The target here is a phage tail tube protein from Actinomycetes, possibly just one domain of it; proteins of this family stack into the tube that carries phage DNA. The binder is an 87-residue minibinder. All of the structures and binding outcomes below were computed from predicted interfaces, and nothing has been measured in the lab.

Target sequence: MAAEAMDAYGTLLQRGSDSGTAYESVANVTSVSGPAIERETLETTVHRAPGTPDFGWRTFIGGLKDAGEISLDVNYTAEGHNALYEDFEDGAPRPYRMVLPDPERTTWEFNLILTGFECEFPYDDKASGTLSFKVSGKPHIGTMEPEPDQG

The site combines a helical stretch (A78, H81, N82, Y85, E86, F88, E89) with a strand (F117 to E120) and nearby loop residues, including F121, P122 and D125. It offers greasy and aromatic surface ringed by acidic side chains, so a binder can use both packing and positive charge.

Starting binder: SWNARSRYIKEKDENGDKIVIPEIITTSPEGKEYKSIVKPLKKGKKITYQDSRDIINKVIDNIEKGEEEKKDTLGDLEFVYKPLPPN

Predicted starting complex, target first:
Amino acid sequence: MAAEAMDAYGTLLQRGSDSGTAYESVANVTSVSGPAIERETLETTVHRAPGTPDFGWRTFIGGLKDAGEISLDVNYTAEGHNALYEDFEDGAPRPYRMVLPDPERTTWEFNLILTGFECEFPYDDKASGTLSFKVSGKPHIGTMEPEPDQG
Amino acid sequence: SWNARSRYIKEKDENGDKIVIPEIITTSPEGKEYKSIVKPLKKGKKITYQDSRDIINKVIDNIEKGEEEKKDTLGDLEFVYKPLPPN
């Protein structure tokens, strides 16, 4: 198997339209932390007679899964910054997509809530920063078709 | 050279409505840090990337003129900056 493990450099962060049918790039990703999938447990403990199974013990079943949080180091455009500002203000989940720079153009699609939004203003004019997202719902992994030949 | 970074925070205006404002740290070439808080003067005013850059530049200009802390304006934005204590 070709290793798809790579630093995040060259990954595109794309913001989905309200309908989730179109995406536009808002930032280039330089570093990624997350997601990490966990499952809650729900307690089912009931009163039990002595000598029966599980007497004196708490019992549980599996609950909902949680894909956790994602932290991204990025470079912005001014337009990308302004779009993310609106998502931070809104606070609602929105479809986002990361497109990895591998030949298969591996994609991660998820609904994200922007929870942290930082920007750096270095003298050399590159806009950079850090985004923190909470993942809402199930992430989906797929691929994108290569871009058509454009010369 | 000077550097700056911002963190966006959620606050409430005088009517209790939620607003998003940048908290900006500007660092001098000597390593001295200044904290700026930016607030819109008009309801619904969005704070764009260019707005933040313009405010940072004005904060730097004011500091270089000797104004180590000040309440100032830029268009529909008010900002207050002051030096942070050393670490």
């Amino acid at each position: 198997m070709a290793a798809e493990a790579m630093d995040a450099y060259g990954t595109l962060l794309q913001r989905g339209s309200d309908s989730g049918t179109a995406y536009e790039s808002v930032a280039n990703v330089t570093s990624v932390s997350g997601p990490a999938i966990e499952r809650e447990t729900l307690e089912t403990t009931v009163h039990r007679a002595p000598g029966t199974p599980d007497f004196g013990w708490r019992t549980f079943i599996g609950g909902l899964k949680d894909a956790g949080e994602i932290s991204l180091d990025v470079n912005y455009t001014a337009e990308g910054h302004n779009a993310l500002y609106e998502d931070f203000e809104d606070g609602a989940p929105r479809p986002y997509r990361m497109v990895l720079p591998d030949p298969e153009r591996t994609t991660w699609e998820f609904n994200l809530i922007l929870t942290g939004f930082e920007c750096e203003f270095p003298y050399d004019d590159k806009a950079s920063g850090t985004l923190s997202f909470k993942v809402s719902g199930k992430p989906h992994i797929g691929t994108m078709e290569p871009e058509p030949d454009q010369g | 050279s000077w550097n700056a970074r911002s963190r966006y925070i959620k606050e409430k205006d005088e009517n209790g409505d939620k607003i998003v404002i940048p908290e900006i740290i500007t660092t001098s070439p000597e390593g001295k840090e200044y904290k700026s808080i930016v607030k819109p003067l008009k309801k619904g005013k969005k704070i764009t990337y260019q707005d933040s850059r313009d405010i940072i530049n004005k904060v730097i200009d004011n500091i270089e003129k000797g104004e180590e802390e000040k309440k100032d304006t830029l268009g529909d934005l008010e900002f207050v900056y002051k030096p942070l204590p050393p670490n």

In the starting model, the binder's first strand pairs with the target strand through backbone H-bonds from A4, S6 and Y8. Binder residues V20, K46 and T48 face the target helix, while Y49, S52, R53 and I56, on the binder's helix, cover F121 and its surroundings. Each variant below was compared with the best design so far, which I'll call the baseline.

The first variant carried W2→E and V20→M. In the baseline, W2 sat in a loop and only grazed the target's Y123, while V20 lay against the target's Y85, F88 and E89, with its backbone H-bonded to Y85. The pair was expected to be a far weaker binder, and the baseline stayed put. The model gave no reliable placement for either new residue. One plausible factor is that E2 brought negative charge to an already acidic site, but the two mutations can't be separated.

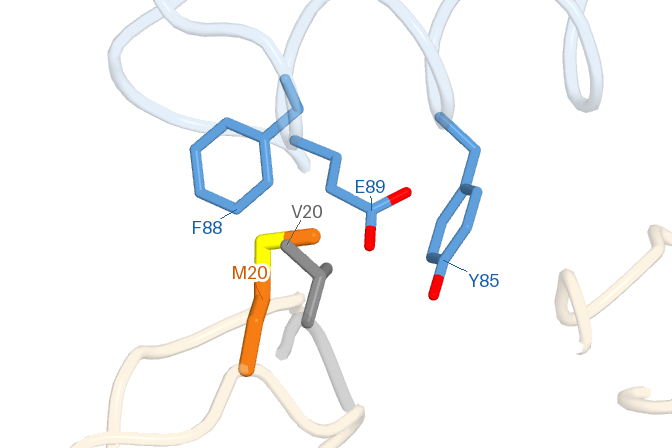
Close-up of V20→M, with the old side chain in gray, the new one in orange and target residues Y85, F88 and E89 in blue. These views use one predicted model apiece and draw its polar contacts as dashes; the description keeps to bonds found in a majority of the models.

Next came T27→I and T48→L. T27 is a strand residue with no steady target contact; T48, in the loop before the binder's helix, rested against the target's N82. This variant outperformed the baseline in silico, and both mutations were carried forward. I27 still touched nothing on the target, whereas L48 kept N82 and added Y85. The larger, greasier leucine probably suits the aromatic Y85 better than threonine did, although I27 may have contributed too.

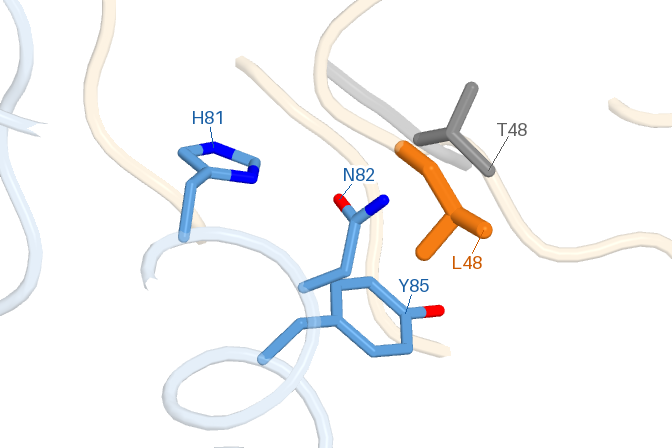
Close-up of T48→L beside target residues H81, N82 and Y85.

S1→F and A4→M changed the binder's N-terminal end. S1 brushed the target's Y123, and A4, on the first strand, shared a backbone-to-backbone H-bond with F121. The variant was predicted to destabilize the complex, so neither mutation was kept. M4 held the H-bond and gained packing against F121, but F1 found no steady contact, and K46 elsewhere on the binder lost its salt bridge with the target's E86. That lost charge pairing may have outweighed the extra methionine contact.

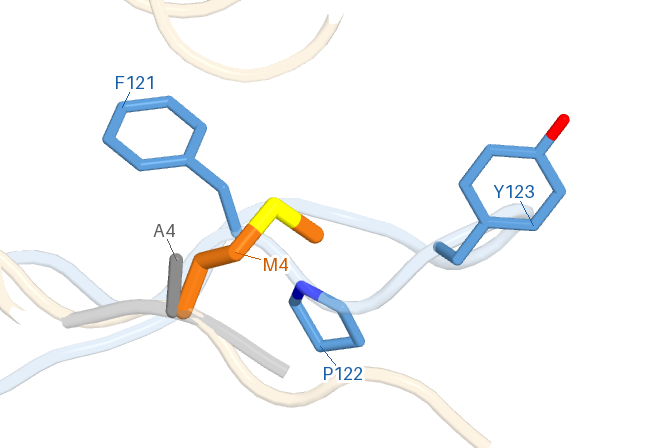
Close-up of A4→M with target residues F121, P122 and Y123.

Another variant paired L48→F with R53→K. L48 lay against the target's N82 and Y85; R53, on the binder's helix, covered F121 and used its side chain to H-bond the backbone of D125. In silico, the pair underperformed the baseline, which was left unchanged. F48 reached the same two residues, and K53 kept F121 while forming a salt bridge with D125. K46 even gained packing against E86. The contacts don't explain the drop.

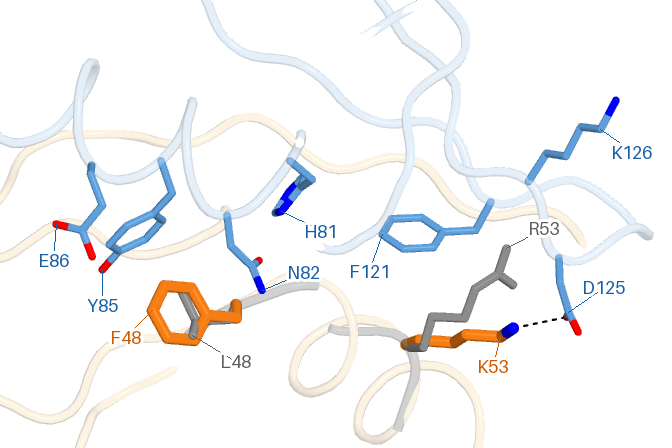
Close-up of L48→F and R53→K, with target residues H81, N82, Y85, E86, F121, D125 and K126.

K46→R and Y49→D were tried together. K46 sat against the target's Y85 and formed salt bridges with E86 and E89. Y49 covered A78, H81, F121 and A127, with its backbone H-bonded to H81 and N82. This was expected to be a weaker binder, and the baseline carried on as before. R46 kept Y85 and E89 but lost E86; D49 kept the backbone H-bonds but no longer covered F121 or A127. A small, charged aspartate is likely a poor replacement for a broad aromatic ring here, though the arginine's lost salt bridge could also matter.

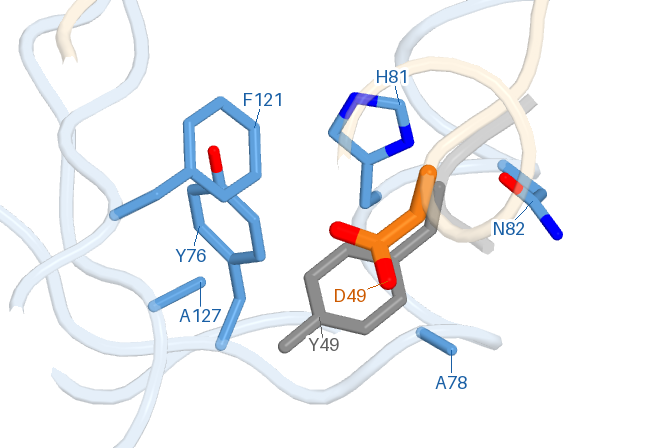
Close-up of Y49→D among target residues Y76, A78, H81, N82, F121 and A127.

Y8→I and K10→R both fell on the first strand. Y8 packed against the target's H81, Y85, F88 and F117 and paired backbone to backbone with F117; K10 lay along F88, its side chain H-bonded to that residue's backbone. The double mutant was predicted to destabilize the complex, and neither change was adopted. I8 kept the strand pairing but lost H81, while R10 reproduced the lysine's contacts. Elsewhere, K46 lost Y85 and its E86 salt bridge, and L48 lost Y85, despite new contacts from I47 to Y85 and I60 to Y123. Isoleucine's lack of an aromatic ring is a reasonable suspect.

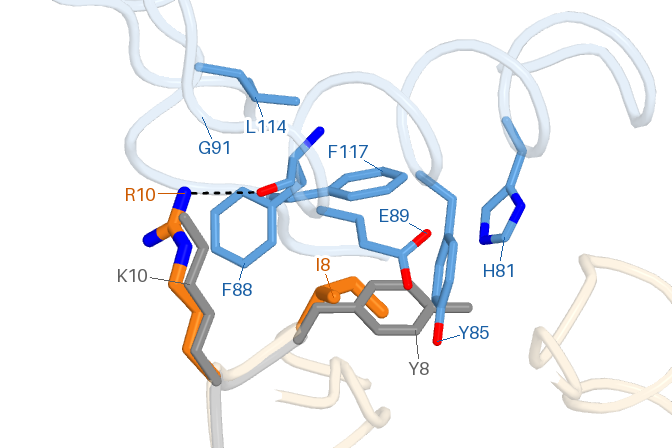
Close-up of Y8→I and K10→R, with target residues H81, Y85, F88, E89, G91, L114 and F117.

K10→Y and Y49→S altered two of the same positions again. K10 still had its F88 contacts, and Y49 still covered A78, H81, F121 and A127 while its backbone bonded to H81 and N82. The result underperformed by a wide margin in silico, leaving the baseline as it was. Neither new residue was placed with any confidence. Serine is much smaller than tyrosine and would be expected to leave greasy target surface uncovered, but the loss of the lysine's positive charge came at the same time.

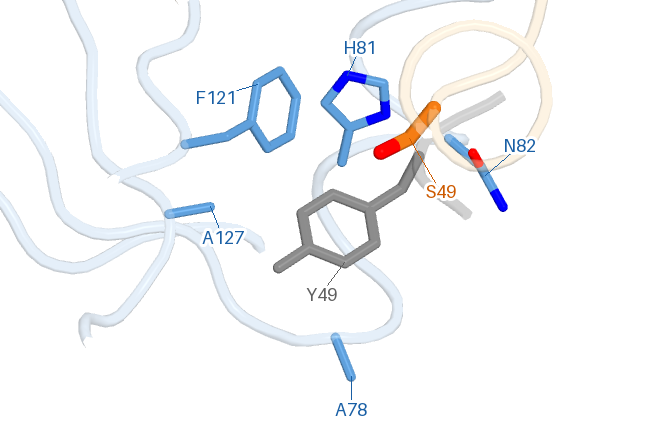
Close-up of Y49→S, with target residues A78, H81, N82, F121 and A127.

With E11→S and P22→E, the mutations moved to residues that had no steady contact with the target, one on each of the binder's first two strands. The variant was expected to be a stronger binder, and both mutations joined the baseline. S11 still touched nothing, E22 lightly brushed the target's F121, and K46 gained packing against E86. Proline can't donate a backbone H-bond as other residues can, so removing it from a strand may have helped the binder's own fold, but that is a guess, and E11→S could share the credit.

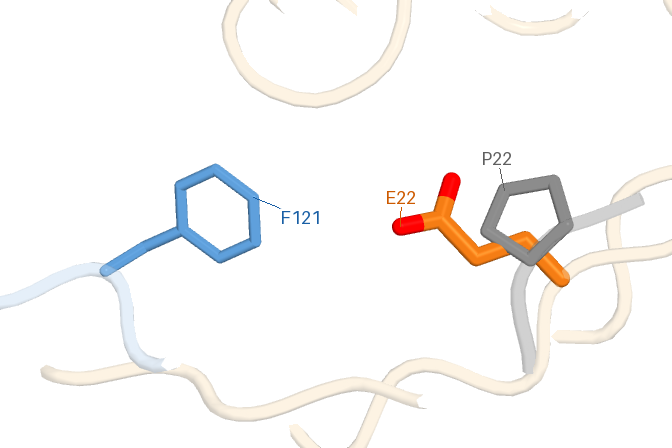
Close-up of P22→E near target residue F121.

S6→V and R53→S were combined next. S6 paired backbone to backbone with the target's C119, and R53 covered F121 with its side chain H-bonded to the backbone of D125. The pair was predicted to destabilize the complex strongly, and the baseline was retained. V6 kept its pairing and added packing on C119 and F121, but S53 had no steady contact at all, and L48 lost Y85. The short serine probably couldn't span the distance that arginine had covered.

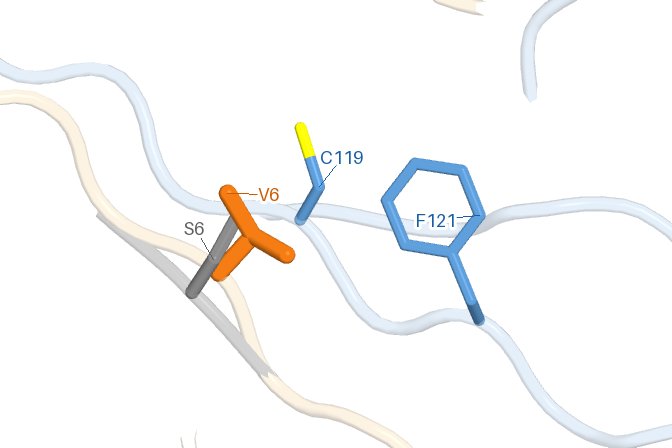
Close-up of S6→V, with target residues C119 and F121.

E22→D and L48→V each shortened a side chain. E22 only skimmed the target's F121; L48 packed against N82 and Y85. This was expected to be a much weaker binder, so both original residues stayed. The model offered no dependable position for D22 or V48. Valine's smaller greasy surface might cover Y85 less well, though without a trustworthy pose neither mutation can be singled out.

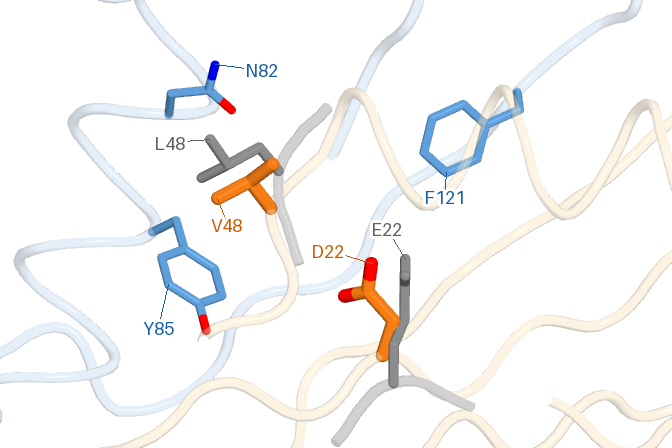
Close-up of L48→V and E22→D, with the variant laid onto the earlier design's pose, near target residues N82, Y85 and F121.

K46→T was then paired with L48→F. K46 touched the target's Y85 and E86 and made salt bridges with E86 and E89, while L48 lay against N82 and Y85. The variant underperformed heavily in silico, and the baseline did not change. T46 kept only Y85, and F48 kept only N82. Threonine has no charge to offer the two glutamates, which is the likeliest reason, with the shifted phenylalanine possibly adding to the loss.

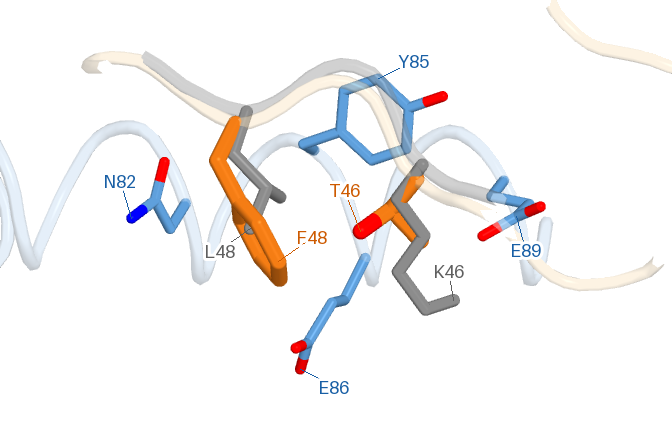
Close-up of K46→T and L48→F, with target residues N82, Y85, E86 and E89.

R5→Q and K46→Y both removed a positive charge. R5, on the first strand, packed against the target's E120; K46 had its Y85 and E86 contacts and its two salt bridges. The complex was predicted to be strongly destabilized, and neither mutation was kept. Q5 made only faint contact with C119 and E120. Y46 still packed on Y85, E86 and E89 but formed no salt bridge; Y8 lost H81 and L48 lost Y85, while I47 gained Y85. Good packing apparently didn't make up for the missing charge beside the acidic residues.

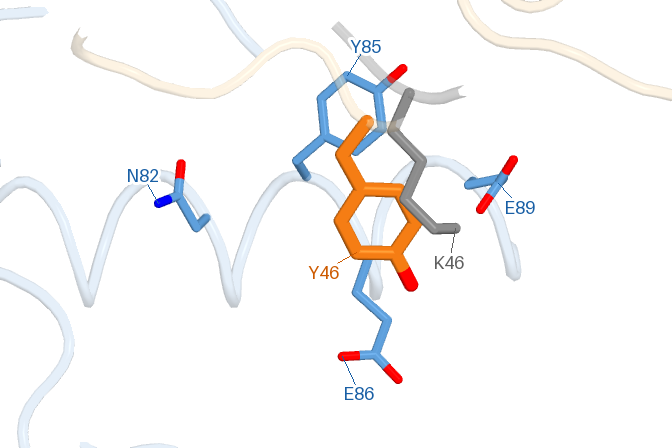
Close-up of K46→Y beside target residues N82, Y85, E86 and E89.

W2→Q and Y49→R followed. W2 now paired backbone to backbone with the target's Y123, and Y49 covered Y76, A78, H81, F121 and A127, with a backbone H-bond to N82. The variant was expected to be a weaker binder, and the baseline held. Q2 only grazed F121, P122 and Y123. R49 gained a salt bridge with D125 and side-chain H-bonds to the backbones of E120 and K126, but kept just F121 and A127 from the tyrosine's packing. Contacts from R5, Y8 and L48 were also lost. New polar bonds probably didn't repay the lost aromatic cover.

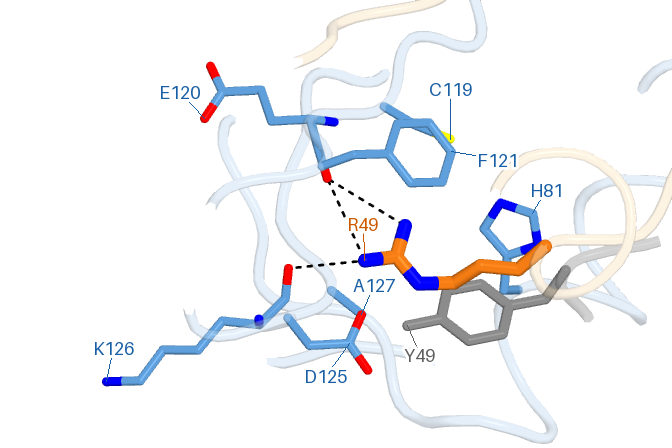
Close-up of Y49→R, with target residues H81, C119, E120, F121, D125, K126 and A127.

R5→Y and R7→N sat on the first strand, where R5 packed against the target's E120 and R7 against E118. Together they were predicted to destabilize the complex, so both arginines remained. Y5 held E120 and added an H-bond to it, N7 still touched E118, and N3 gained an H-bond to E120. Since contacts were kept or gained, the likelier cost is the loss of two positive charges opposite two glutamates.

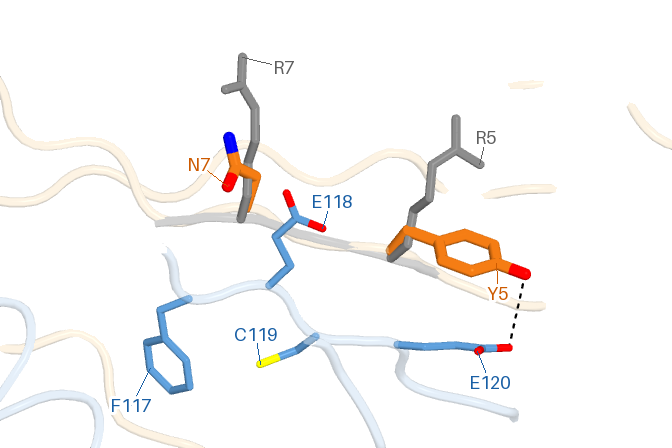
Close-up of R5→Y and R7→N, with target residues F117, E118, C119 and E120.

Y49→H and R53→L changed neighbouring parts of the binder's helix. Y49 had the same broad contacts as before, and R53 covered F121 while bonding to the backbone of D125. In silico the pair underperformed, and the baseline was unchanged. H49 kept H81, F121 and its backbone H-bond to N82 but lost Y76, A78 and A127; L53 kept F121 but not the D125 bond. Histidine's smaller ring and leucine's inability to H-bond are both plausible causes.

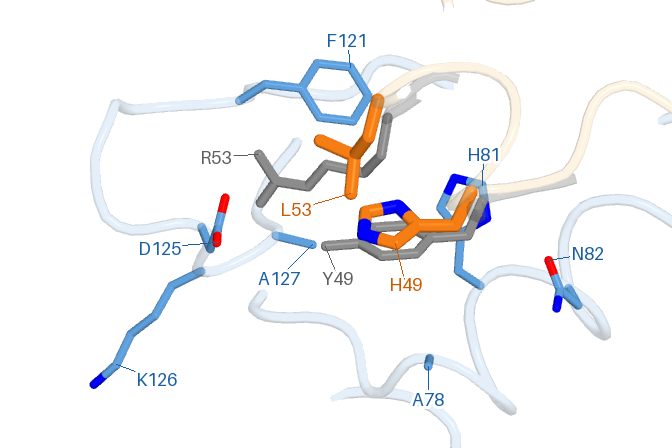
Close-up of Y49→H and R53→L, with target residues A78, H81, N82, F121, D125, K126 and A127.

Y49→F, which removes only the tyrosine's hydroxyl, came with S52→F. S52, one helical turn from Y49, rested against the target's F121. This was expected to be a far weaker binder, and the baseline stayed in place. F49 kept A78, H81 and A127 but lost Y76 and F121, while F52 packed on both C119 and F121. L48 lost Y85 and R53 lost its D125 bond, though I47 gained Y85. The bulky F52 may have disturbed its neighbours, but the contacts can't separate that from the missing hydroxyl.

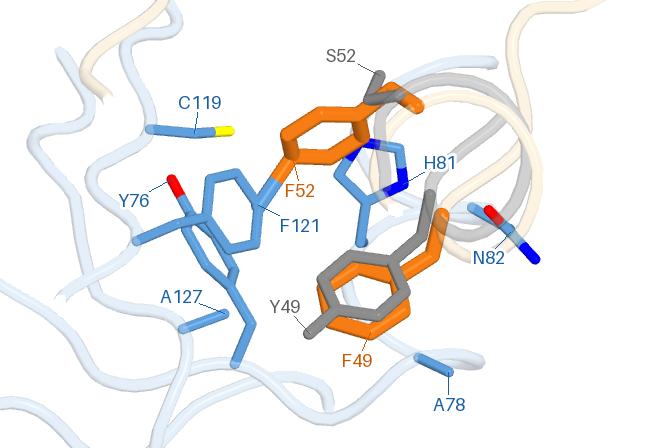
Close-up of Y49→F and S52→F, with target residues Y76, A78, H81, N82, C119, F121 and A127.

S36→A and K58→R lay away from the interface, on the third strand and the binder's helix, and neither original residue had a steady target contact. The variant outperformed the baseline in silico, and both mutations were carried forward. A36 and R58 made no steady contact either, so the interface doesn't explain the gain. An effect within the binder itself is possible but unproven.

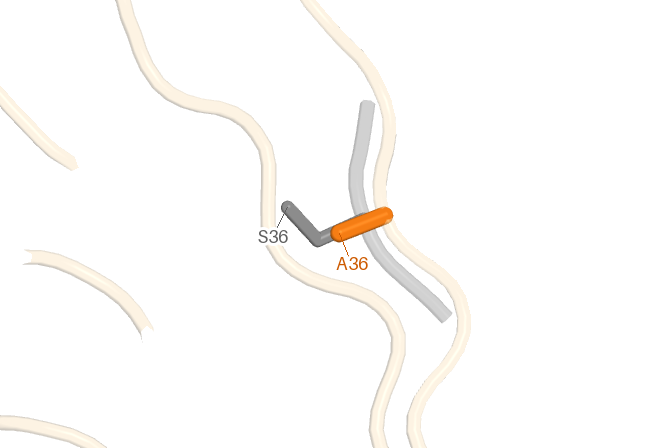
Close-up of S36→A, where no target residue is close enough to be drawn.

E22→K and R53→Q were tested on that updated baseline. E22 lightly touched the target's F121, and R53 packed against the same residue. The pair was expected to be a much weaker binder, and neither mutation was taken up. K22 brushed H81, C119 and F121, and Q53 still covered F121, but K46 lost E86 and L48 lost Y85. Losing arginine's positive charge near D125 may have hurt, although the direct contacts show no clear cause.

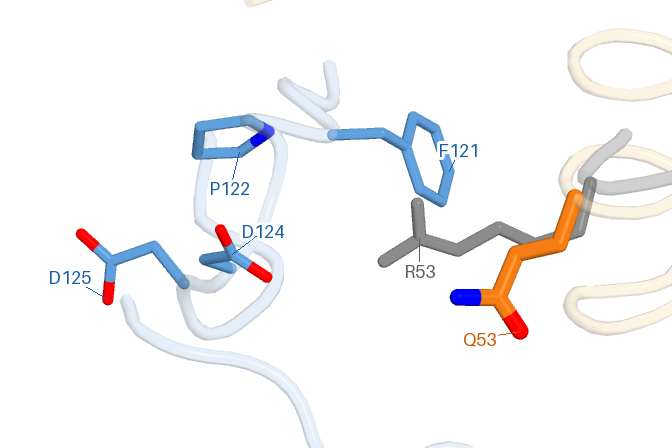
Close-up of R53→Q, with target residues F121, P122, D124 and D125.

The best design overall was therefore the baseline with T27→I, T48→L, E11→S, P22→E, S36→A and K58→R, which was predicted to bind far more strongly than the starting design. Whether it really binds is unknown.

Final binder: SWNARSRYIKSKDENGDKIVIEEIITISPEGKEYKAIVKPLKKGKKILYQDSRDIINRVIDNIEKGEEEKKDTLGDLEFVYKPLPPN

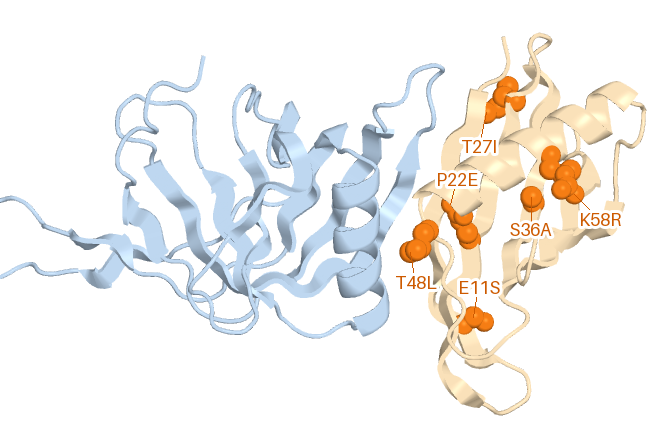
The whole final complex, with the target in pale blue, the binder in pale orange and the side chains that differ from the start as orange spheres.

As for what this target wants, the predictions favor a first strand that pairs with the target's F117 to F121 through A4, S6 and Y8, with an aromatic at Y8 and positive charge at R7 and K10. Position 46 favors a lysine that can reach both E86 and E89: arginine, threonine and tyrosine all came out worse, though each had a partner mutation. At 48, leucine against N82 and Y85 looks best, with the same caveat for phenylalanine and valine.

On the helix, Y49 looks hard to replace, since aspartate, serine, arginine, histidine and phenylalanine all arrived in weaker variants, again never alone. R53 tolerated none of lysine, serine, leucine or glutamine in the pairs tried, so a long, charged side chain is not sufficient in itself. V20 and I56 supply greasy packing, and a small residue at 52 is the safer choice. Avoid giving up positive charge beside the glutamates or trading Y49's broad surface for a few new polar bonds. Finally, residues outside the interface deserve attention too: two of the variants that were carried forward changed mostly or only positions with no steady target contact.